# Fitting a helical minibinder to a bacterial acyl-CoA-binding protein

This site on a bacterial acyl-CoA-binding protein (ACBP) sets aromatic rings beside charged and polar groups. A binder has to cover the greasy surface while leaving each polar group with either water or a partner. All structures and binding effects described here are computed, not measured.

Target sequence: MVTDQEFQQAVSQSQQLSKRPSNEELLKLYALYKQATEGDVKGERPGGFDFKAMAKYGAWEEQKGKSAEQAKQEYVALVSGLQQRLG

Starting binder, 83 residues: SLEKLYEMLRRLEEVKERARRKGLSSDVIDLANFIIRLVRYFIAAIEAGEVDEEEEEEATEFLEDMLREAVEKVKRSEKAAQQ

Predicted structure:
């Protein structure tokens, strides 16, 4: 039900929030974007210690199996809620 | 410290147990499981000697923020269930 235009509008809006989302919310935005645009998680887990890279990889991995359409719907809904709370 | 990280693991298991007892949605359990995996990754890196002091502080603060969010999701879900 979400159009590509609605998805791209949400992407732009997520970059214009006046307050910073929580770490969980930022990871979820990243993960849903990757699932929507690139599909299931790809590549190997990061080698060595890189905590933020591992958190991003793990968050994307949590979305595995979700269709692009569903990921876009969830992304748009998440951004809408963030705009209402954070502006 | 490793002691604080093991305490986070215990608290996350308590979050999951509470969510199951209350019949809360699986998204709280999924978040807790995700944080557990990150904490275990961090513990393994500390034990391997791969983490400097700045990285340890940043990762700990990141994980504490996520734990707070998981706890808040349980509280919000319990309030919704009371309605």
């Amino acid at each position: 039900m979400v159009t590509d235009q609605e998805f791209q509008q949400a992407v732009s809006q997520s970059q214009q929030l006046s307050k910073r989302p929580s770490n969980e919310e930022l990871l979820k935005l990243y993960a849903l974007y990757k699932q929507a645009t690139e599909g299931d998680v790809k590549g190997e887990r990061p080698g060595g210690f890189d905590f933020k890279a591992m958190a991003k990889y793990g968050a994307w991995e949590e979305q595995k199996g979700k269709s692009a359409e569903q990921a876009k719907q969830e992304y748009v809904a998440l951004v809408s809620g963030l705009q209402q709370r954070l502006g | 410290s490793l002691e604080k990280l093991y305490e986070m693991l215990r608290r996350l298991e308590e979050v999951k147990e509470r969510a199951r007892r209350k019949g809360l949605s699986s998204d709280v359990i999924d978040l807790a499981n995700f944080i557990i995996r990150l904490v275990r990754y961090f513990i393994a890196a500390i034990e391997a000697g791969e983490v400097d002091e700045e990285e340890e502080e940043e990762a700990t603060e990141f994980l504490e923020d996520m734990l707070r969010e998981a706890v808040e999701k349980v509280k919000r879900s319990e309030k919704a269930a009371q309605q």

The binder's second and third helices surround target F49 and F51. Helix 2 also crosses the target helix bearing M54, A55 and E62, while helix 3 reaches target N23 and E24. Each mutant is built from the running best, initially the starting binder, and compared with it. Residues belong to the binder unless marked as the target's.

## Around the target's paired phenylalanines

A note on L38V with Y41H: predicted binding goes down sharply. Originally, L38 rests against target F51 and A55, while Y41 touches target F49, F51 and M54 and hydrogen-bonds to the backbone of target G48. The mutant has no reliable bound arrangement. Both new side chains are smaller and may leave this patch underfilled.

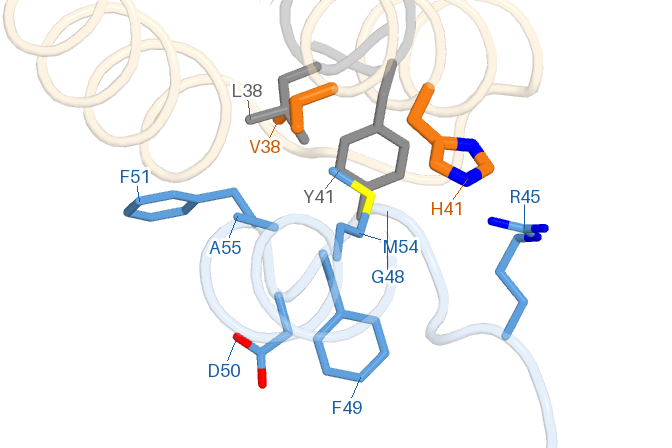
L38V and Y41H near target F49, F51, M54 and A55, with old side chains gray, new ones orange and target residues blue. Here and below, any dashes link polar atoms that lie close in one sampled model; the text follows the consensus of the predictions, so the two can differ.

If the binder is given Y41E, I46V and F62D, it is expected to bind far worse. I46 has no steady target contact, but Y41 covers the aromatic patch and F62 meets target N23, L27, F51 and A55. No convincing complex forms, plausibly because two rings give way to carboxylates, which are costly to bury.

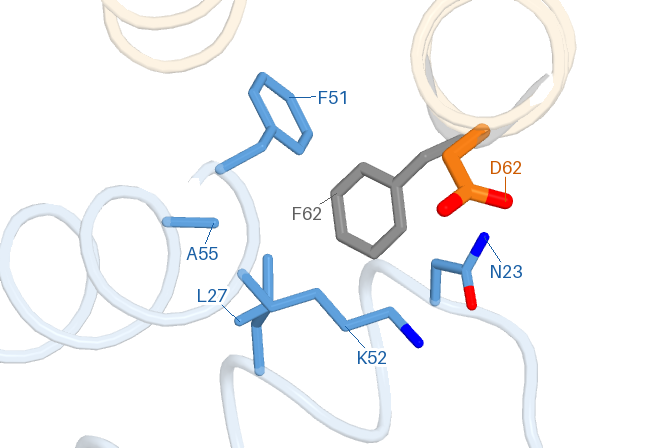
F62D overlaid on the earlier pose, near target N23, L27 and F51.

Together, F42V and K79A seem to enhance modelled affinity. Where F42 touches only target F49, the compact V42 meets target F51 too, although F62 loses contact with target A55. Position 79 makes no steady contact in either form, so a better fit at 42 is the likelier, though unproven, explanation. This mutant becomes the running best.

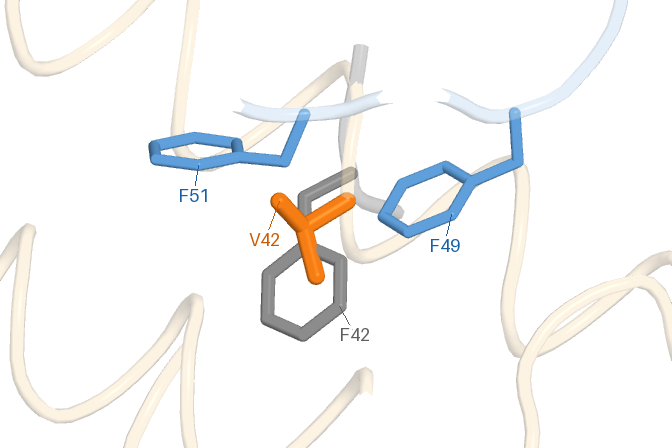
F42V beside target F49 and F51.

Following L38P, L63D and D65E, the complex is predicted to be much less stable. In the running best, L38 and L63 both lie against target F51, and D65 hydrogen-bonds to target N23. The mutant cannot be placed with confidence. Proline may distort helix 2, and aspartate would bring charge against a nonpolar ring.

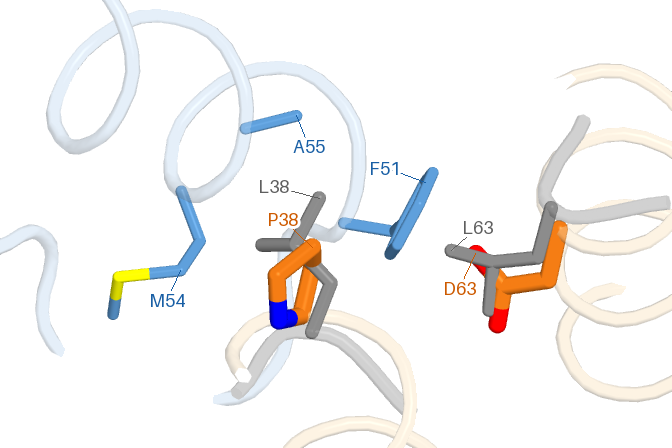
L38P and L63D overlaid on the earlier pose, near target F51, M54 and A55.

## Along helix 3

Here is the takeaway for E55D with F62L: computed binding deteriorates. Position 55 keeps its contact with target F49. L62 touches target F51 and K52 but lacks the old ring's reach to target N23 and L27. Nearby, D65 loses a hydrogen bond to target N23, and M66 leaves target E24 and L27. New contacts, including a salt bridge from E58 to target K52, apparently do not compensate.

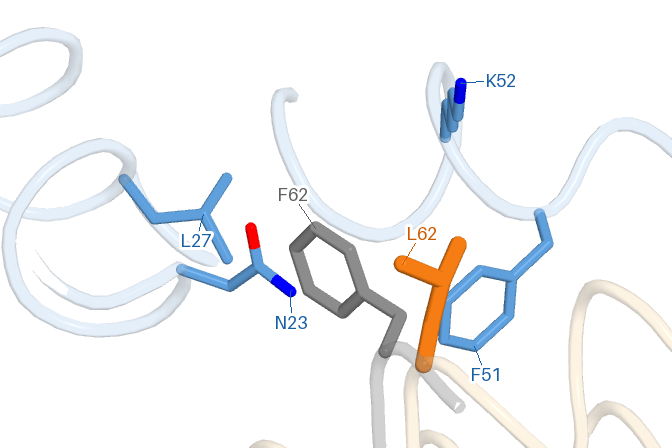
F62L among target N23, L27, F51 and K52.

In silico, the affinity of the G23R and D65E mutant improves over the running best. Loop position 23 has no steady target contact before or after. E65 preserves aspartate's hydrogen bonds to the side chain and backbone of target N23, and E69 gains contact with target S22. The longer acid may make those bonds more comfortably, though its effect is not isolated. Both replacements are carried forward.

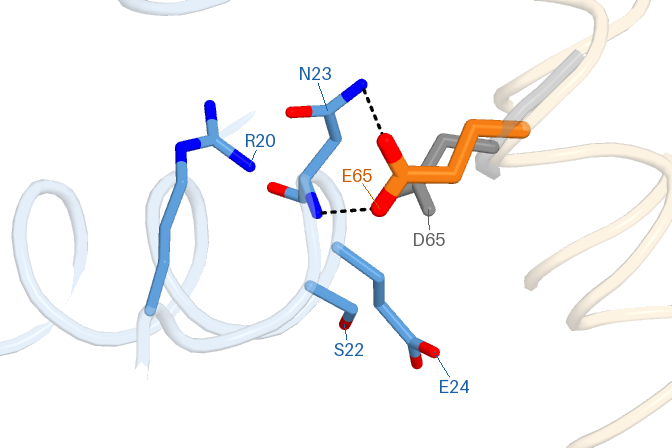
D65E near target S22, N23 and E24.

For E50G with E69K, predicted binding goes down steeply. E50 only grazes target F49, while E69 sits against target S22, close to the like charge of target E24. Reversing that charge looks attractive, yet no dependable complex emerges. The old contacts do not explain the loss, and added loop flexibility from glycine could contribute.

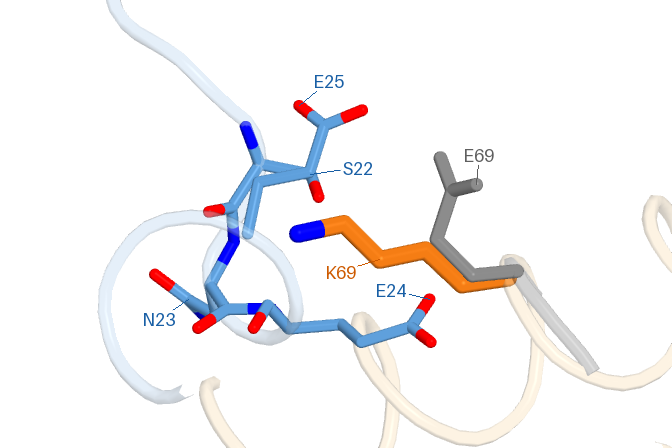
E69K overlaid on the earlier pose, near target S22, E24 and E25.

Given E55Q and F62D, the binder is expected to hold the target far less well. E55 normally touches target F49, and F62 spans target N23, L27, F51 and K52. The mutant's placement is uncertain, as with the earlier F62D mutant. Although the accompanying replacements differ, the repeat suggests that a short acid suits position 62 poorly.

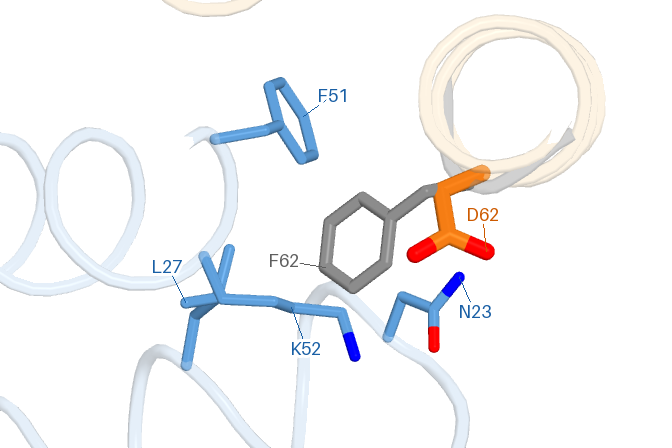
F62D overlaid on the earlier pose, near target L27, F51 and K52.

## The aromatic patch and its flanks

V42L, A45M and A59W together seem to diminish computed affinity greatly. L42 keeps target F51 but loses target F49, M45 still touches target F49, and W59 adds target K52 to its contact with target F51. Meanwhile, Y41 and V51 both lose target F49, and Y41 gives up a hydrogen bond to the backbone of target D50. The added bulk probably displaces the target loop from its seat.

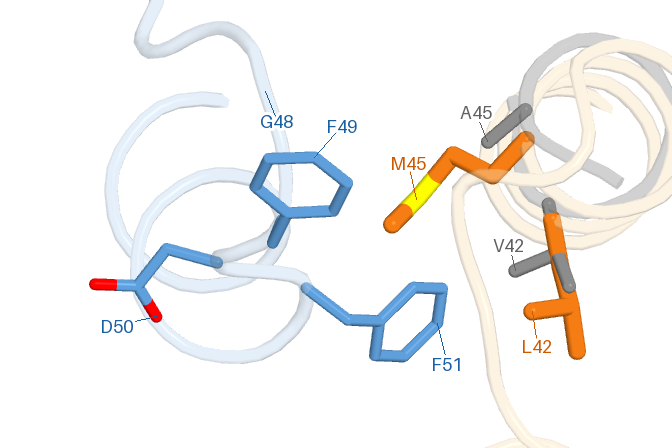
V42L and A45M beside target F49, D50 and F51.

Following F34Q and E69D, the modelled complex is about equally stable. F34 lies across target L27, G58, A59 and E62, whereas Q34 retains only the last of these. D69 merely brushes target S22 and E24. The lost contacts may matter little, or the two effects may offset each other. The running best is unchanged.

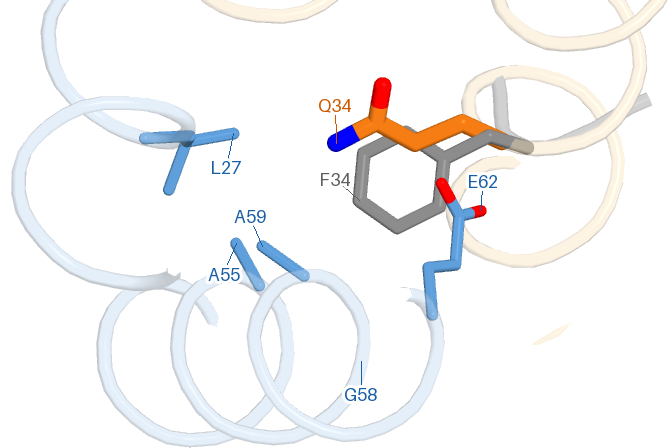
F34Q near target L27, G58, A59 and E62.

The takeaway for A45Y with K73Y is that predicted binding deteriorates badly. A45 sits directly against target F49, while K73 scarcely reaches target E24. The mutant yields no trustworthy arrangement to inspect. Crowding at 45 is a reasonable guess, since tyrosine needs far more room than alanine, and it agrees with the mutant containing A45M.

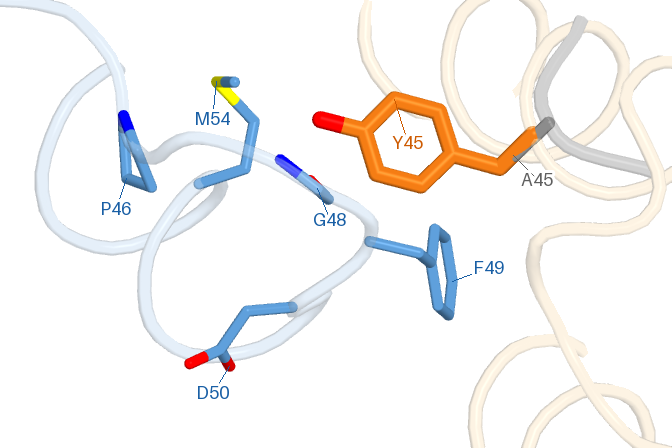
A45Y overlaid on the earlier pose, near target G48, F49 and D50.

In silico, the L31Q and L63M mutant's affinity falls far below the running best. Q31 stays against target E24 and adds a hydrogen bond to it, and M63 still meets target F51. Elsewhere, Y41 and E65 lose hydrogen bonds to the target backbone at G48 and N23, respectively, and F62 leaves target K52. A local gain may thus come with a poorer overall fit.

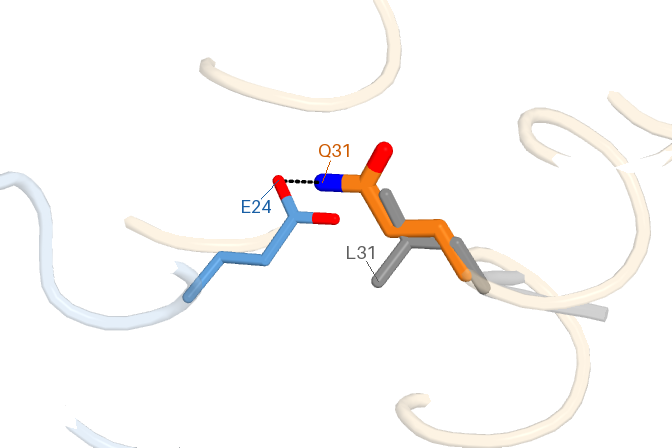
L31Q beside target E24.

A note on L38A, L63Y and M66Q: computed binding drops a long way. L38 and L63 normally flank target F51, and M66 covers target E24 and L27. No well-defined complex remains. Shrinking one leucine, enlarging the other and making position 66 polar could each disturb the nonpolar packing, and their effects cannot be separated here.

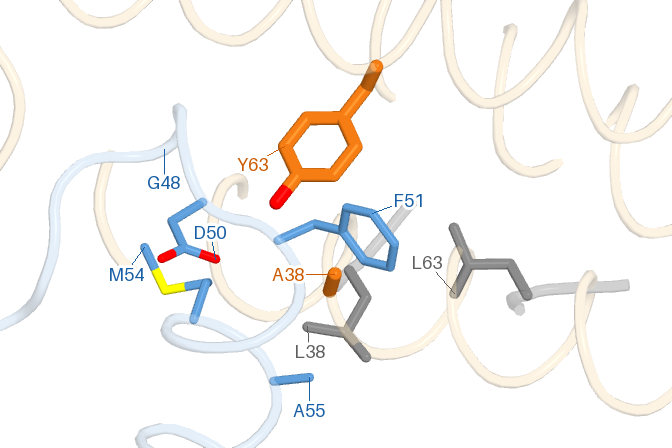
L38A and L63Y around target F51, M54 and A55.

If the binder receives A59L and E65D, it is predicted to bind much worse. A59 lies against target F51 and E65 bonds to target N23, but the mutant's contacts cannot be assigned reliably. Since earlier designs dock with aspartate at 65, crowding by leucine at 59 is the stronger suspect, consistent with the mutant containing A59W.

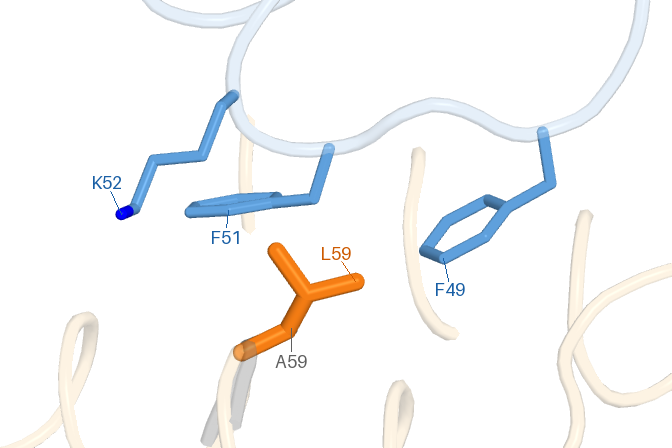
A59L overlaid on the earlier pose, near target F49, F51 and K52.

Y41E with V51P seems to diminish modelled affinity. E41 keeps target M54 and forms a salt bridge with target R45, but gives up tyrosine's contacts with target F49 and F51 and its hydrogen bonds to the target backbone. P51 touches target F49 as valine does, while V42 loses that contact. The new charge pairs, including R37 with target E61, apparently fall short of replacing the ring.

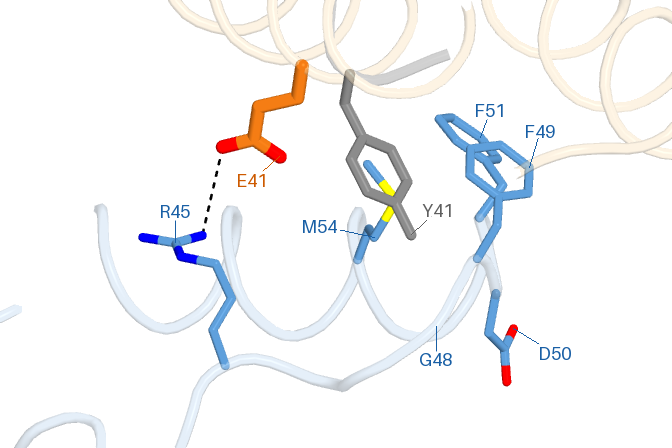
Y41E near target R45, F49, F51 and M54.

## Between the polar edge and the aromatic patch

Following L31W, E55Q and F62L, the complex is predicted to be more stable. W31 keeps target E24 and adds target L27, while Q55 stays on target F49. L62 retains target F51 and K52 but releases target N23 and L27. E65 loses part of its hold on target N23, where M66 and E69 gain contacts, and Y41 leaves target F51.

All three replacements join the running best. F62L earlier accompanies a loss, so context appears to matter: tryptophan may cover the surface of target L27 that leucine vacates, though the different residue at 55 could also contribute.

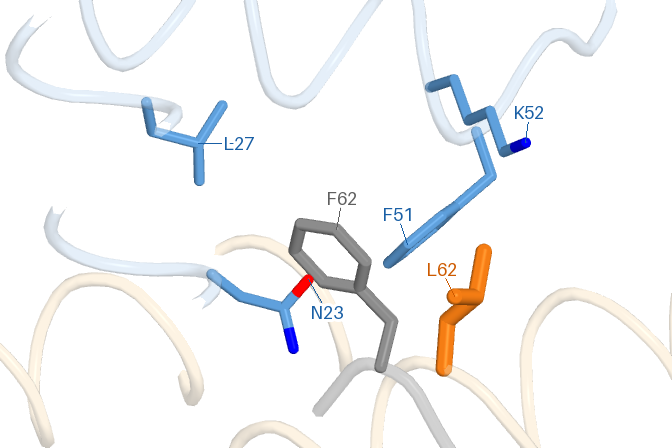
F62L beside target N23, L27, F51 and K52.

Here is the takeaway for E69R with K73N: expected binding deteriorates severely. In the running best, E69 now hydrogen-bonds to target N23 and the backbone of target E24, and K73 forms a salt bridge with target E24. The mutant finds no credible docking. Arginine cannot accept hydrogen bonds as glutamate does, and asparagine has no charge, so both could undo this network.

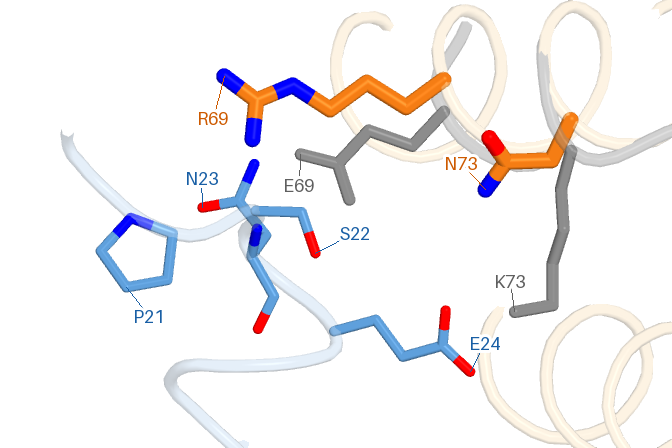
E69R and K73N overlaid on the earlier pose, near target S22, N23 and E24.

In silico, the affinity of the E50D, L62M and L63F mutant declines greatly relative to the running best. D50 settles against target F49, and M62 keeps leucine's partners, target F51 and K52. F63, however, loses steady contact with the target. L38 also leaves target F51, V42 leaves target F49, and Y41 loses its bond to the backbone of target D50. The larger ring at 63 may fit poorly and unsettle its neighbours.

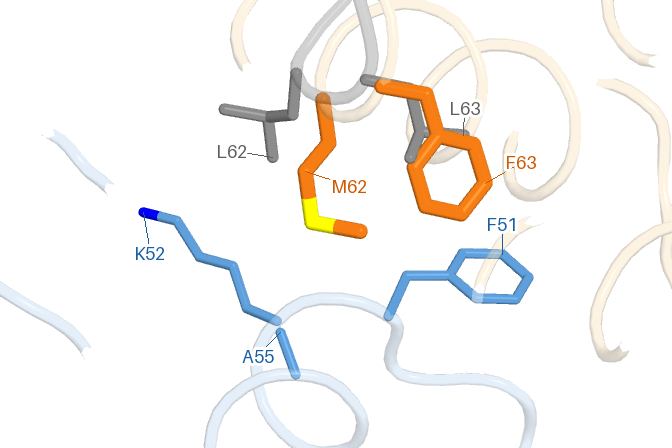
L62M and L63F near target F51, K52 and A55.

## The whole interface

The best design overall carries G23R, L31W, F42V, E55Q, F62L, D65E and K79A. It is predicted to bind far better than the starting binder, with a confidently modelled interface.

Final sequence: SLEKLYEMLRRLEEVKERARRKRLSSDVIDWANFIIRLVRYVIAAIEAGEVDEEQEEEATELLEEMLREAVEKVKRSEAAAQQ

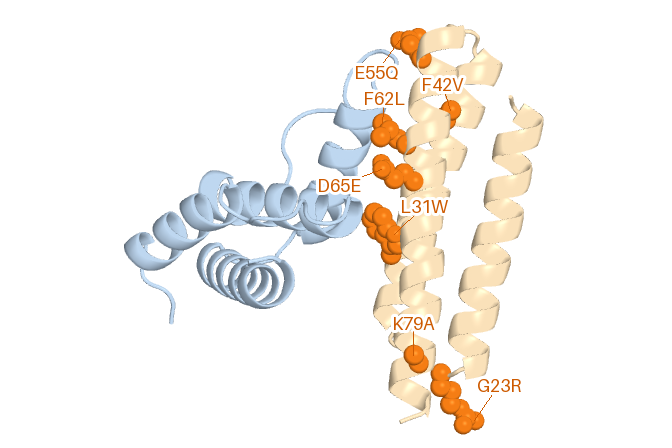
The final complex, with the target pale blue, the binder pale orange and side chains that differ from the start as orange spheres.

The predictions favor a close, mostly nonpolar fit around target F49 and F51: leucines at 38 and 63, a compact valine at 42, alanines at 45 and 59, and a tyrosine at 41 that both covers the patch and bonds to the target backbone. Position 62 suits a hydrophobic residue, with leucine favored in the company of W31 and Q55. F34 covers the neighbouring target helix but appears more tolerant of change.

At target N23 and E24, the predictions favor glutamates at 65 and 69 for hydrogen bonding and lysine at 73 for a salt bridge. They disfavor acids at 41, 62 or 63, extra bulk at 45, 59 or 63, a smaller residue or proline at 38, and positive charge at 69. Because every mutant combines replacements, each of these preferences is an inference from the combinations tried.